Sequence changes in a nanobody modelled against a zinc-binding dehydrogenase

The target is a zinc-binding dehydrogenase from the Terrabacteria group.

Target sequence: MTTYKATKESLVRPGQWLVAYGAGGLGNLAVQYAKKVFGAKVIAVDINDDKLALARKVGADHVINGREVEDVPARIRELTGGGAHAAVVTAVSKVAFNQAIESVRAGGSVVAVGLPSEMMELSIVKIVLD

Starting nanobody, numbered sequentially along the chain: QVQLQESGGGLVQAGGSLRLSCAASAASPIFDLMGWYRQAPGKERAAAAAATASGRIFAADSVKGRFTISRDNAKNTVYLQMNSLKPEDTAVYYCAAFDFDEGITEYWGQGTQVTVSS

The predicted pose of the binder on its target:
Amino acid sequence: MTTYKATKESLVRPGQWLVAYGAGGLGNLAVQYAKKVFGAKVIAVDINDDKLALARKVGADHVINGREVEDVPARIRELTGGGAHAAVVTAVSKVAFNQAIESVRAGGSVVAVGLPSEMMELSIVKIVLD
Amino acid sequence: QVQLQESGGGLVQAGGSLRLSCAASAASPIFDLMGWYRQAPGKERAAAAAATASGRIFAADSVKGRFTISRDNAKNTVYLQMNSLKPEDTAVYYCAAFDFDEGITEYWGQGTQVTVSS
């Protein structure tokens, strides 16, 4: 049995906003899944322009370079009309986690997904905001 | 080394209250997220309540209005005040802490039994 468990629970409905914090390998899968399976509108956030270009190619409706935008959560709230419905954090850091919380509207979800280096087991932390 | 020490569990009648405490060892950092997960017999472990280092709190719908989480960063301790307890709150309650510095690092307590008699 693999130790990886994919979360199959729907984080968003068609037309709702999902933010991907991190546009690396896992982030790109999140963008594609949100667009193609759930019909969501997607914002990808990263500090690497090459990764953001790929995120747009695979379906992100907007991309944000976190080094070039002073207040990423505020930009997301502006783009989404009050906050995203969900955020998936694959480039896990204290900054990305806190920004994700501030990017999501009340009742929305923040999911942090990380790989421990030695075990190849995903760690998944999900929080539903009040 | 990070160690989480839980206390405050026990047996209580329905409608009663308990206060859980979880203290991190003196060498522990201030965690990004600390909280309480619970596992009832035959069920999966599920989040009950959590608090970020900045003071944002979260609670599962099943405990909202009855459980209150608080966090004292100076003592590196999280508390769960459980009021209006119901038999369905019977579970092992685990303290959990998460650090997001480089990926996700999880720390777990050994668990404390909470039993609510009808």

All structures and binding outcomes described here are computed predictions, and none has been measured.

1. The starting nanobody, the initial template, receives A to R at position 59 (CDR2) and G to N at position 103 (CDR3). A59 only grazes target D130, and G103 only grazes target V92. The modelled interaction gets stronger, and this variant becomes the template. R59 forms a salt bridge and a backbone hydrogen bond with D130, while N103 rests against target G114 and hydrogen-bonds to the backbone of L115. The longer polar side chains probably reach partners unavailable to the small ones, outweighing lost contacts at binder L33 and D101.

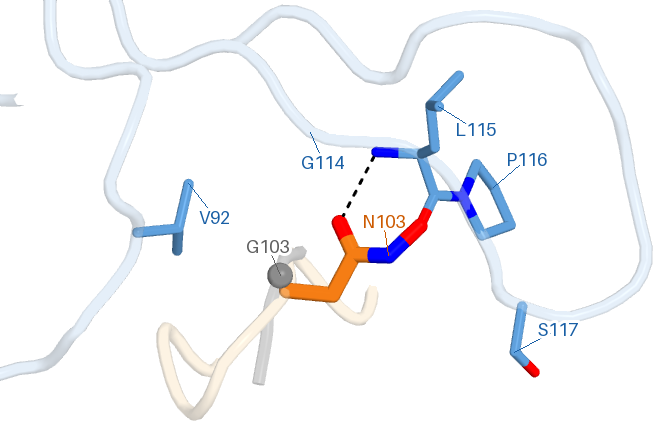
G to N at position 103 near target V92, G114 and L115, with the old residue gray, the new one orange and the target blue. These views use one predicted model apiece and draw its polar contacts as dashes; only those that persist from model to model count as bonds in the text.

2. Two changes fall in CDR2: A to Y at position 50 and I to H at position 57. A50 has no consistent partner, and I57 brushes target D130. Predicted affinity rises, and both changes join the template. Y50 lies against target I127 and hydrogen-bonds to the backbone of V128, while H57 pairs its backbone with that of D130. Together they appear to fasten CDR2 along the target's terminal strand, although binder F58 loses contact with target I101 and I127.

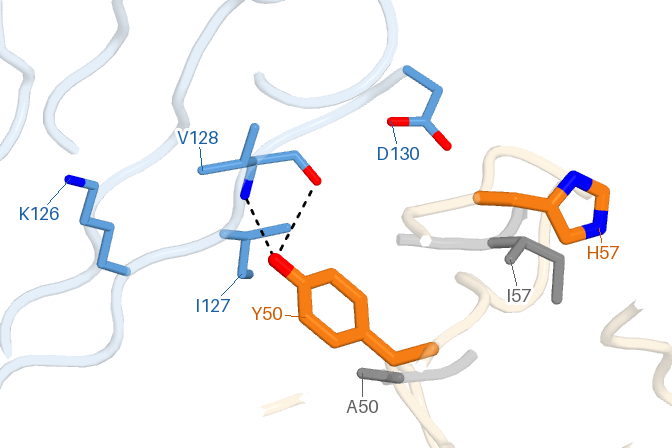
A to Y at position 50 and I to H at position 57, beside target I127, V128 and D130.

3. The same sites change again, Y to L at position 50 and H to F at position 57. Y50 contacts target I127 and V128, and H57 bonds to the D130 backbone. The variant is a poorer predicted binder and is set aside. L50 scarcely reaches I127, and F57 scarcely reaches D130. Neither side chain can hydrogen-bond, which suggests that hydrophobic bulk alone does not suit this edge of the target.

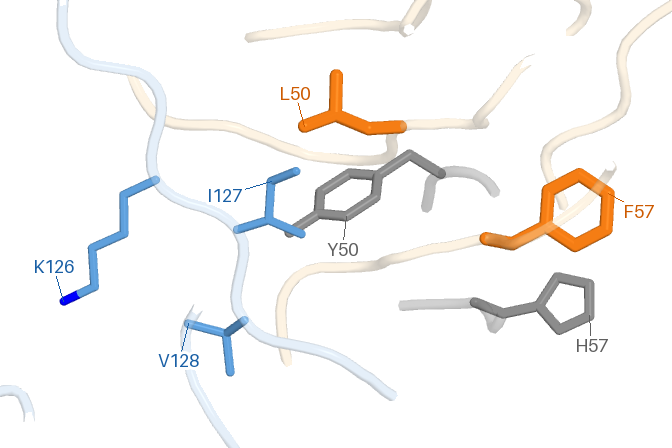
Y to L at position 50 and H to F at position 57, with target K126, I127 and V128.

4. This variant carries D to R at position 32 (CDR1) and R to K at position 56 (CDR2). D32 forms a salt bridge with target K94 and touches F97. R56 hydrogen-bonds to the backbone of target I101, V104 and D130 and lies against I101 and L129. The calculation strongly disfavors the pair, so the template stands. No reliable binding arrangement emerges. R32 would plausibly repel K94, and lysine lacks the broad hydrogen-bonding head of arginine, but either change could be responsible.

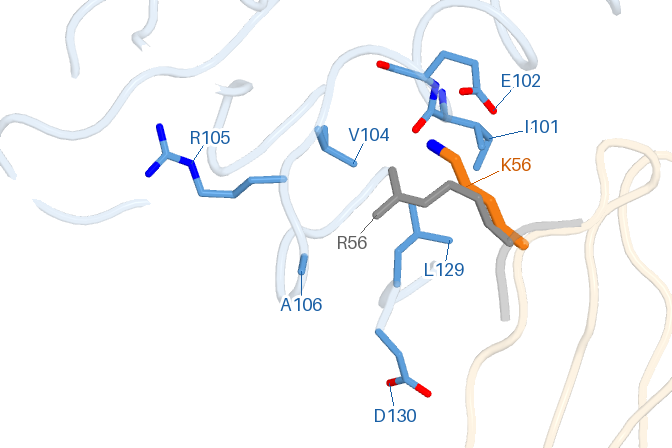
R to K at position 56, overlaid on the template's pose among target I101, V104, L129 and D130.

5. CDR3 receives F to I at position 98 and F to I at position 100. F98 rests on target V125, while F100 contacts F97, A112, V125 and I127 and shares a backbone hydrogen bond with K94. Predicted affinity is essentially unchanged, and the template is kept. I98 makes only marginal contact with V125, but I100 touches target S93 and F97 and retains a bond to K94. This patch seems to accept smaller hydrophobic side chains.

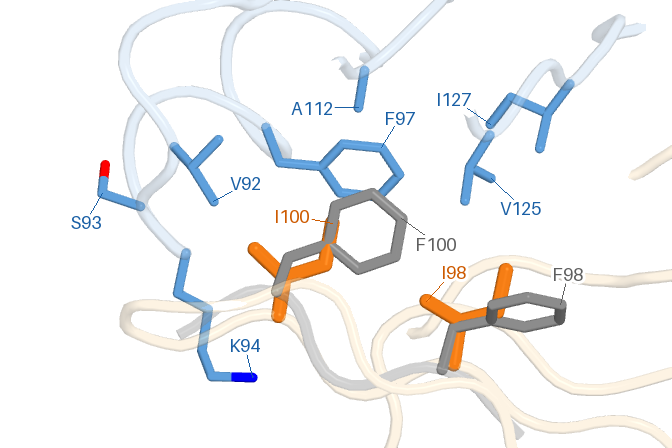
F to I at positions 98 and 100, near target K94, F97, A112 and V125.

6. The changes are D to E at position 101 and E to R at position 102, both in CDR3. Binder D101 leans on target K94, and binder E102 skims target V92, S93 and L115. The variant is expected to be a stronger binder and becomes the template. E101 still leans on K94, and R102 only skims V92, so their own contacts do not explain the gain. Neighboring N103 recovers its contacts with target G114 and L115, hinting at a better-seated loop.

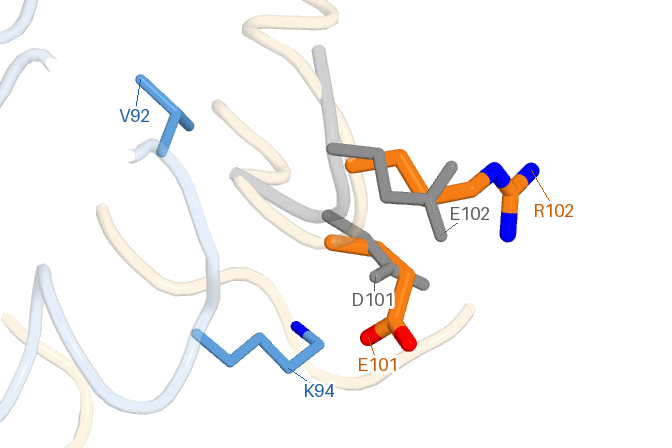
D to E at position 101 and E to R at position 102, with target V92 and K94.

7. Y to W at position 50 is combined with F to Y at position 98. Y50 engages target I127 and V128, and F98 contacts V125. The modelled interaction gets much weaker, and neither change is kept. Y98 still touches V125, whereas W50 finds no stable partner, and binder I30, S54 and R56 lose hydrogen bonds. The tryptophan is the likelier cause, perhaps because its larger ring cannot reproduce the fit of tyrosine.

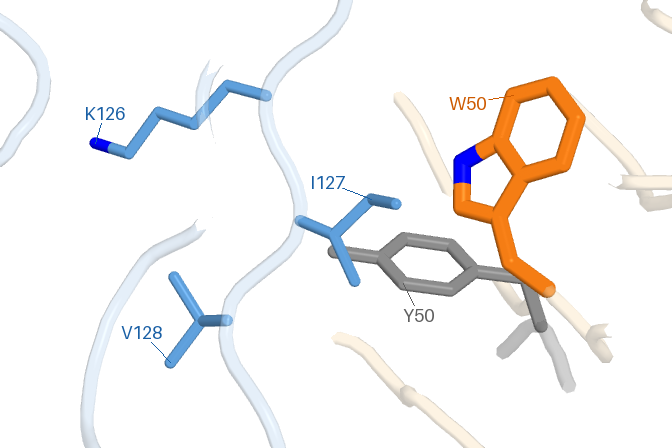
Y to W at position 50, beside target K126, I127 and V128.

8. CDR1 receives P to S at position 29 and F to I at position 31, and CDR3 receives E to K at position 106. None of the old residues has a persistent target contact. The calculation favors this variant, and all three changes enter the template. S29 hydrogen-bonds to target K94, I31 remains out of contact, and K106 brushes target I124 and V125. Binder R56 also bonds again to the D130 backbone. The serine hydroxyl is a plausible contributor, though its effect is not isolated.

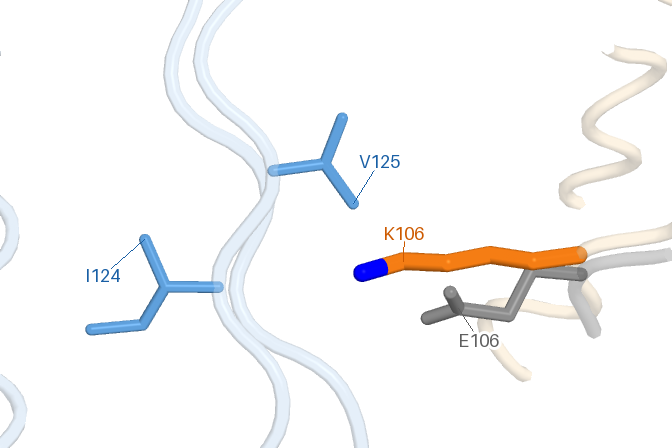
E to K at position 106, near target I124 and V125.

9. Y to A at position 50 and R to A at position 59 restore two starting residues. Y50 contacts target I127 and V128, and R59 has a backbone hydrogen bond with D130. Predicted affinity falls sharply, leaving the template in place. Neither alanine keeps a regular contact. CDR2 probably needs the reach of at least one of the larger side chains to hold the end of the target chain.

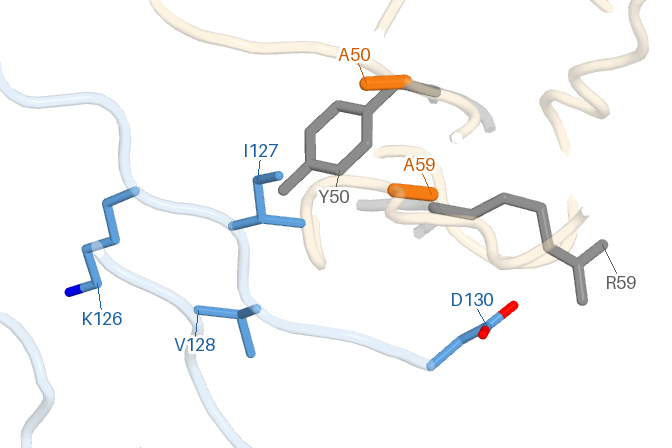
Y to A at position 50 and R to A at position 59, with target I127, V128 and D130.

10. This variant pairs D to V at position 32 with Y to W at position 50. D32 contacts target K94 and F97, and Y50 contacts I127 and V128. It is a far poorer predicted binder and is dropped. V32 touches K94 and F97 but cannot form the salt bridge, W50 again lacks a partner, and binder N103 loses target G114 and L115. Tryptophan also accompanies the large decline in variant 7, so the cost of valine itself is uncertain.

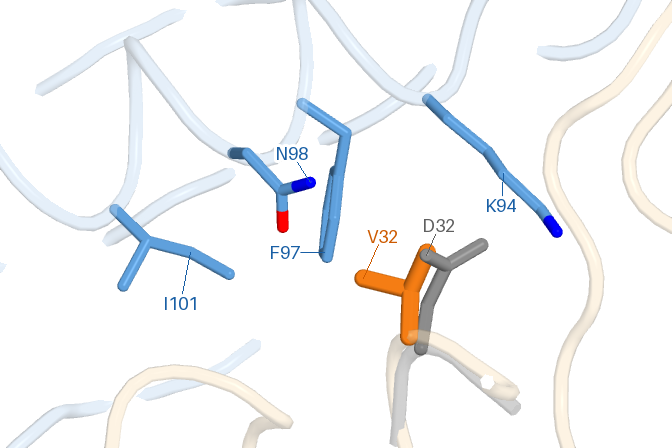
D to V at position 32, among target K94, F97, N98 and I101.

11. The changes are D to E at position 32 and Y to F at position 50. D32 is salt-bridged to target K94, and Y50 touches I127 while bonding to the V128 backbone. The modelled interaction gets weaker, and the template is retained. E32 preserves the salt bridge and the contact with target F97, but F50 has no lasting contact. The tyrosine hydroxyl may therefore be what holds the ring against the strand.

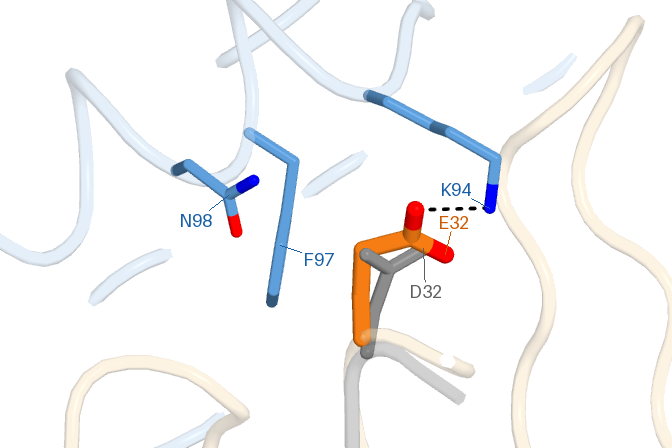
D to E at position 32, with target K94, F97 and N98.

12. CDR2 receives R to S at position 56 and F to V at position 58. R56 contacts target I101, V104, L129 and D130, and F58 sits against V128. The variant is expected to be a much weaker binder and is not carried forward. The prediction cannot place it on the target with confidence. Serine is probably too short to span the backbone groups that arginine links, and valine offers less surface to the strand.

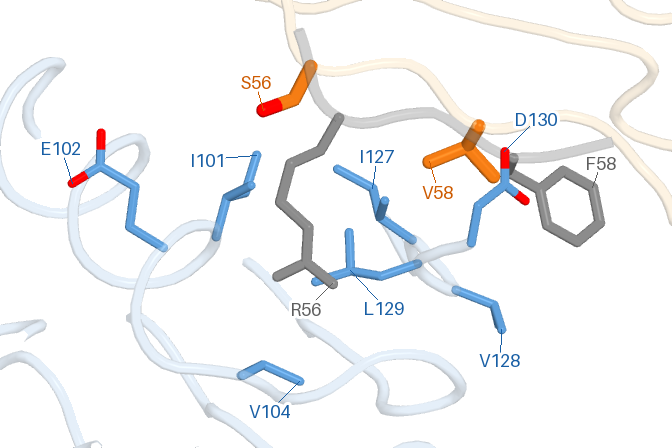
R to S at position 56 and F to V at position 58, near target I101, V104 and V128 to D130.

13. CDR3 receives D to H at position 99 and E to M at position 101. D99 forms a salt bridge with target K94, and binder E101 rests against the same lysine. Predicted affinity falls steeply, so the template stays. The modelled complex is too uncertain to assign contacts. Both changes remove negative charge near K94, which may leave that residue poorly complemented.

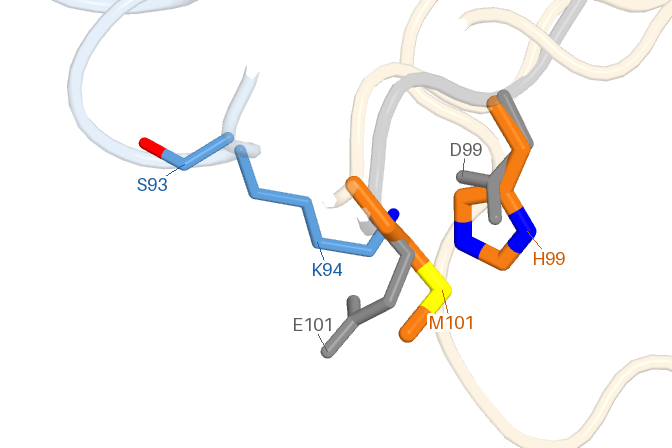
D to H at position 99 and E to M at position 101, overlaid on the template's pose beside target S93 and K94.

14. CDR2 takes Y to D at position 50, S to Q at position 54 and F to W at position 58. Y50 contacts target I127 and V128, S54 hydrogen-bonds to target E102, and F58 touches V128. The combination is strongly disfavored by the calculation and is discarded. No dependable pose results. A carboxylate beside hydrophobic I127 is a plausible liability, as is extra bulk at 54 or 58, but the effects cannot be separated.

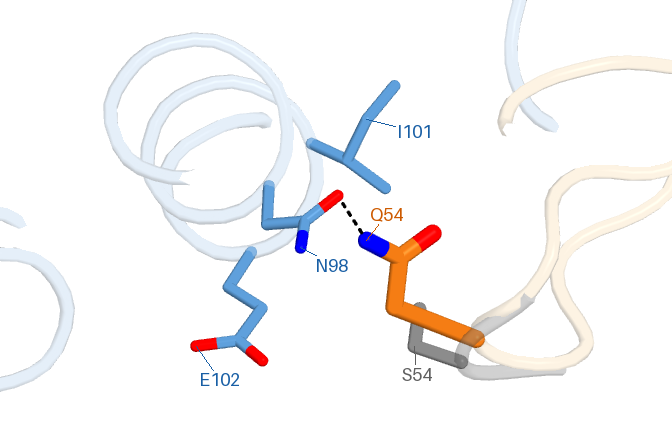
S to Q at position 54, with target N98, I101 and E102.

15. This variant has S to R at position 54 and F to I at position 58. S54 bonds to target E102, and F58 lies on V128. The modelled interaction gets far weaker, and the template is unchanged. R54 gains a salt bridge with target E102 and touches N98, while I58 contacts I127 and L129. However, binder R56 loses its backbone partners at target V104 and D130, and H57 loses its backbone pairing with D130. The new contacts appear to come at the expense of this network.

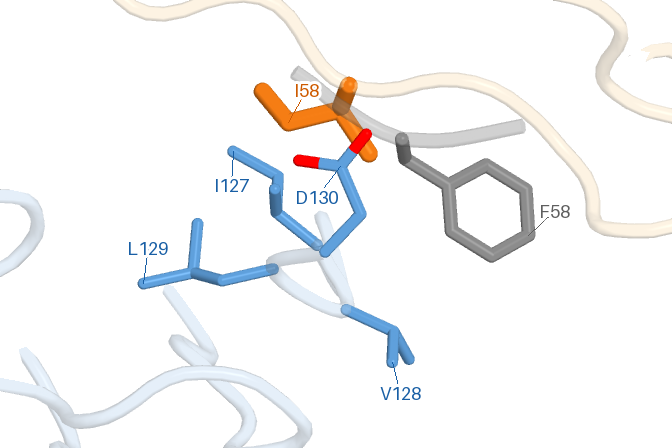
F to I at position 58, along target I127, V128, L129 and D130.

16. The changes are D to Q at position 32 and L to Y at position 33 in CDR1, with N to Y at position 103 in CDR3. D32 contacts target K94 and F97, L33 touches I127, and N103 lies on G114 and L115, bonding to the L115 backbone. The variant is a much poorer predicted binder and is not adopted. Its placement on the target is unresolved. Loss of charge beside K94 and crowding by either tyrosine are possible causes.

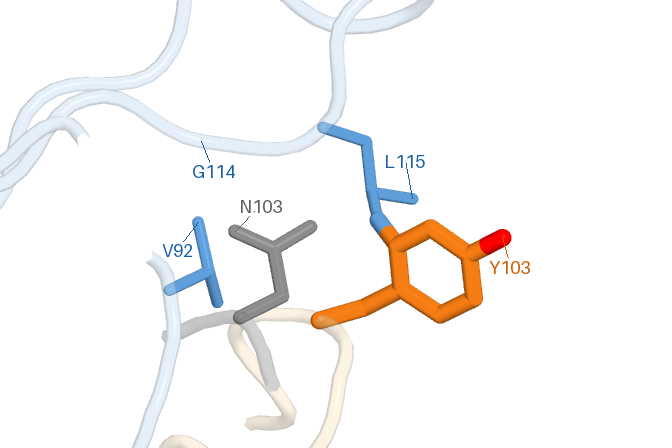
N to Y at position 103, near target V92, G114 and L115.

The best design overall is variant 8, which accumulates the changes of variants 1, 2, 6 and 8. It has a confidently modelled interface and is expected to be a far stronger binder than the starting nanobody.

Final sequence: QVQLQESGGGLVQAGGSLRLSCAASAASSIIDLMGWYRQAPGKERAAAAYATASGRHFRADSVKGRFTISRDNAKNTVYLQMNSLKPEDTAVYYCAAFDFERNITKYWGQGTQVTVSS

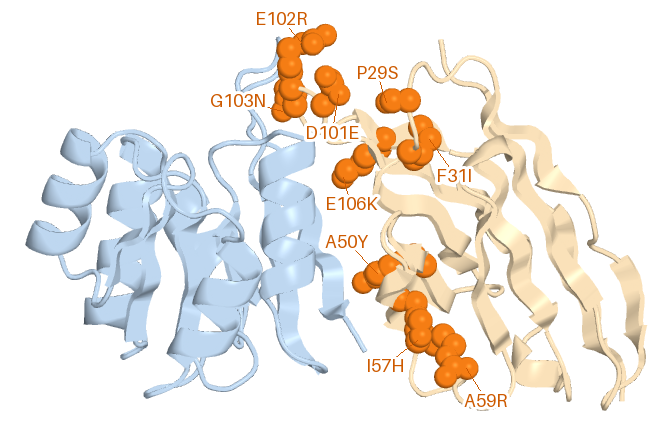
The final complex, with the target pale blue, the nanobody pale orange and side chains that differ from the start shown as orange spheres.

Against this target, the predictions favor a CDR2 that combines hydrophobic contact with hydrogen bonds to exposed backbone from I127 to D130. Tyrosine is preferred at binder position 50, since every variant replacing it is predicted to bind less well. R56 links target I101, V104 and D130, H57 and R59 hold D130, F58 covers V128, and the small S54 reaches target E102. Because changes were always made in combination, these individual preferences remain inferences.

Around the helical target residue K94, the predictions favor acidic and polar partners, supplied by binder D32, D99, E101 and S29. The hydrophobic surface formed by target V92, F97, A112, V125 and I127 suits nonpolar side chains at binder positions 33, 98, 100 and 104, with isoleucine tolerated at 98 and 100. Asparagine at 103 adds a hydrogen bond to the target backbone at L115.

The calculations disfavor variants that remove acidic residues near K94, replace Y50, R56 or F58, or enlarge position 54. Extra salt bridges to target K94, E102 or D130 appear in several weaker predicted binders, so the predictions favor preserving the hydrogen bonds to the target backbone over adding charge pairs.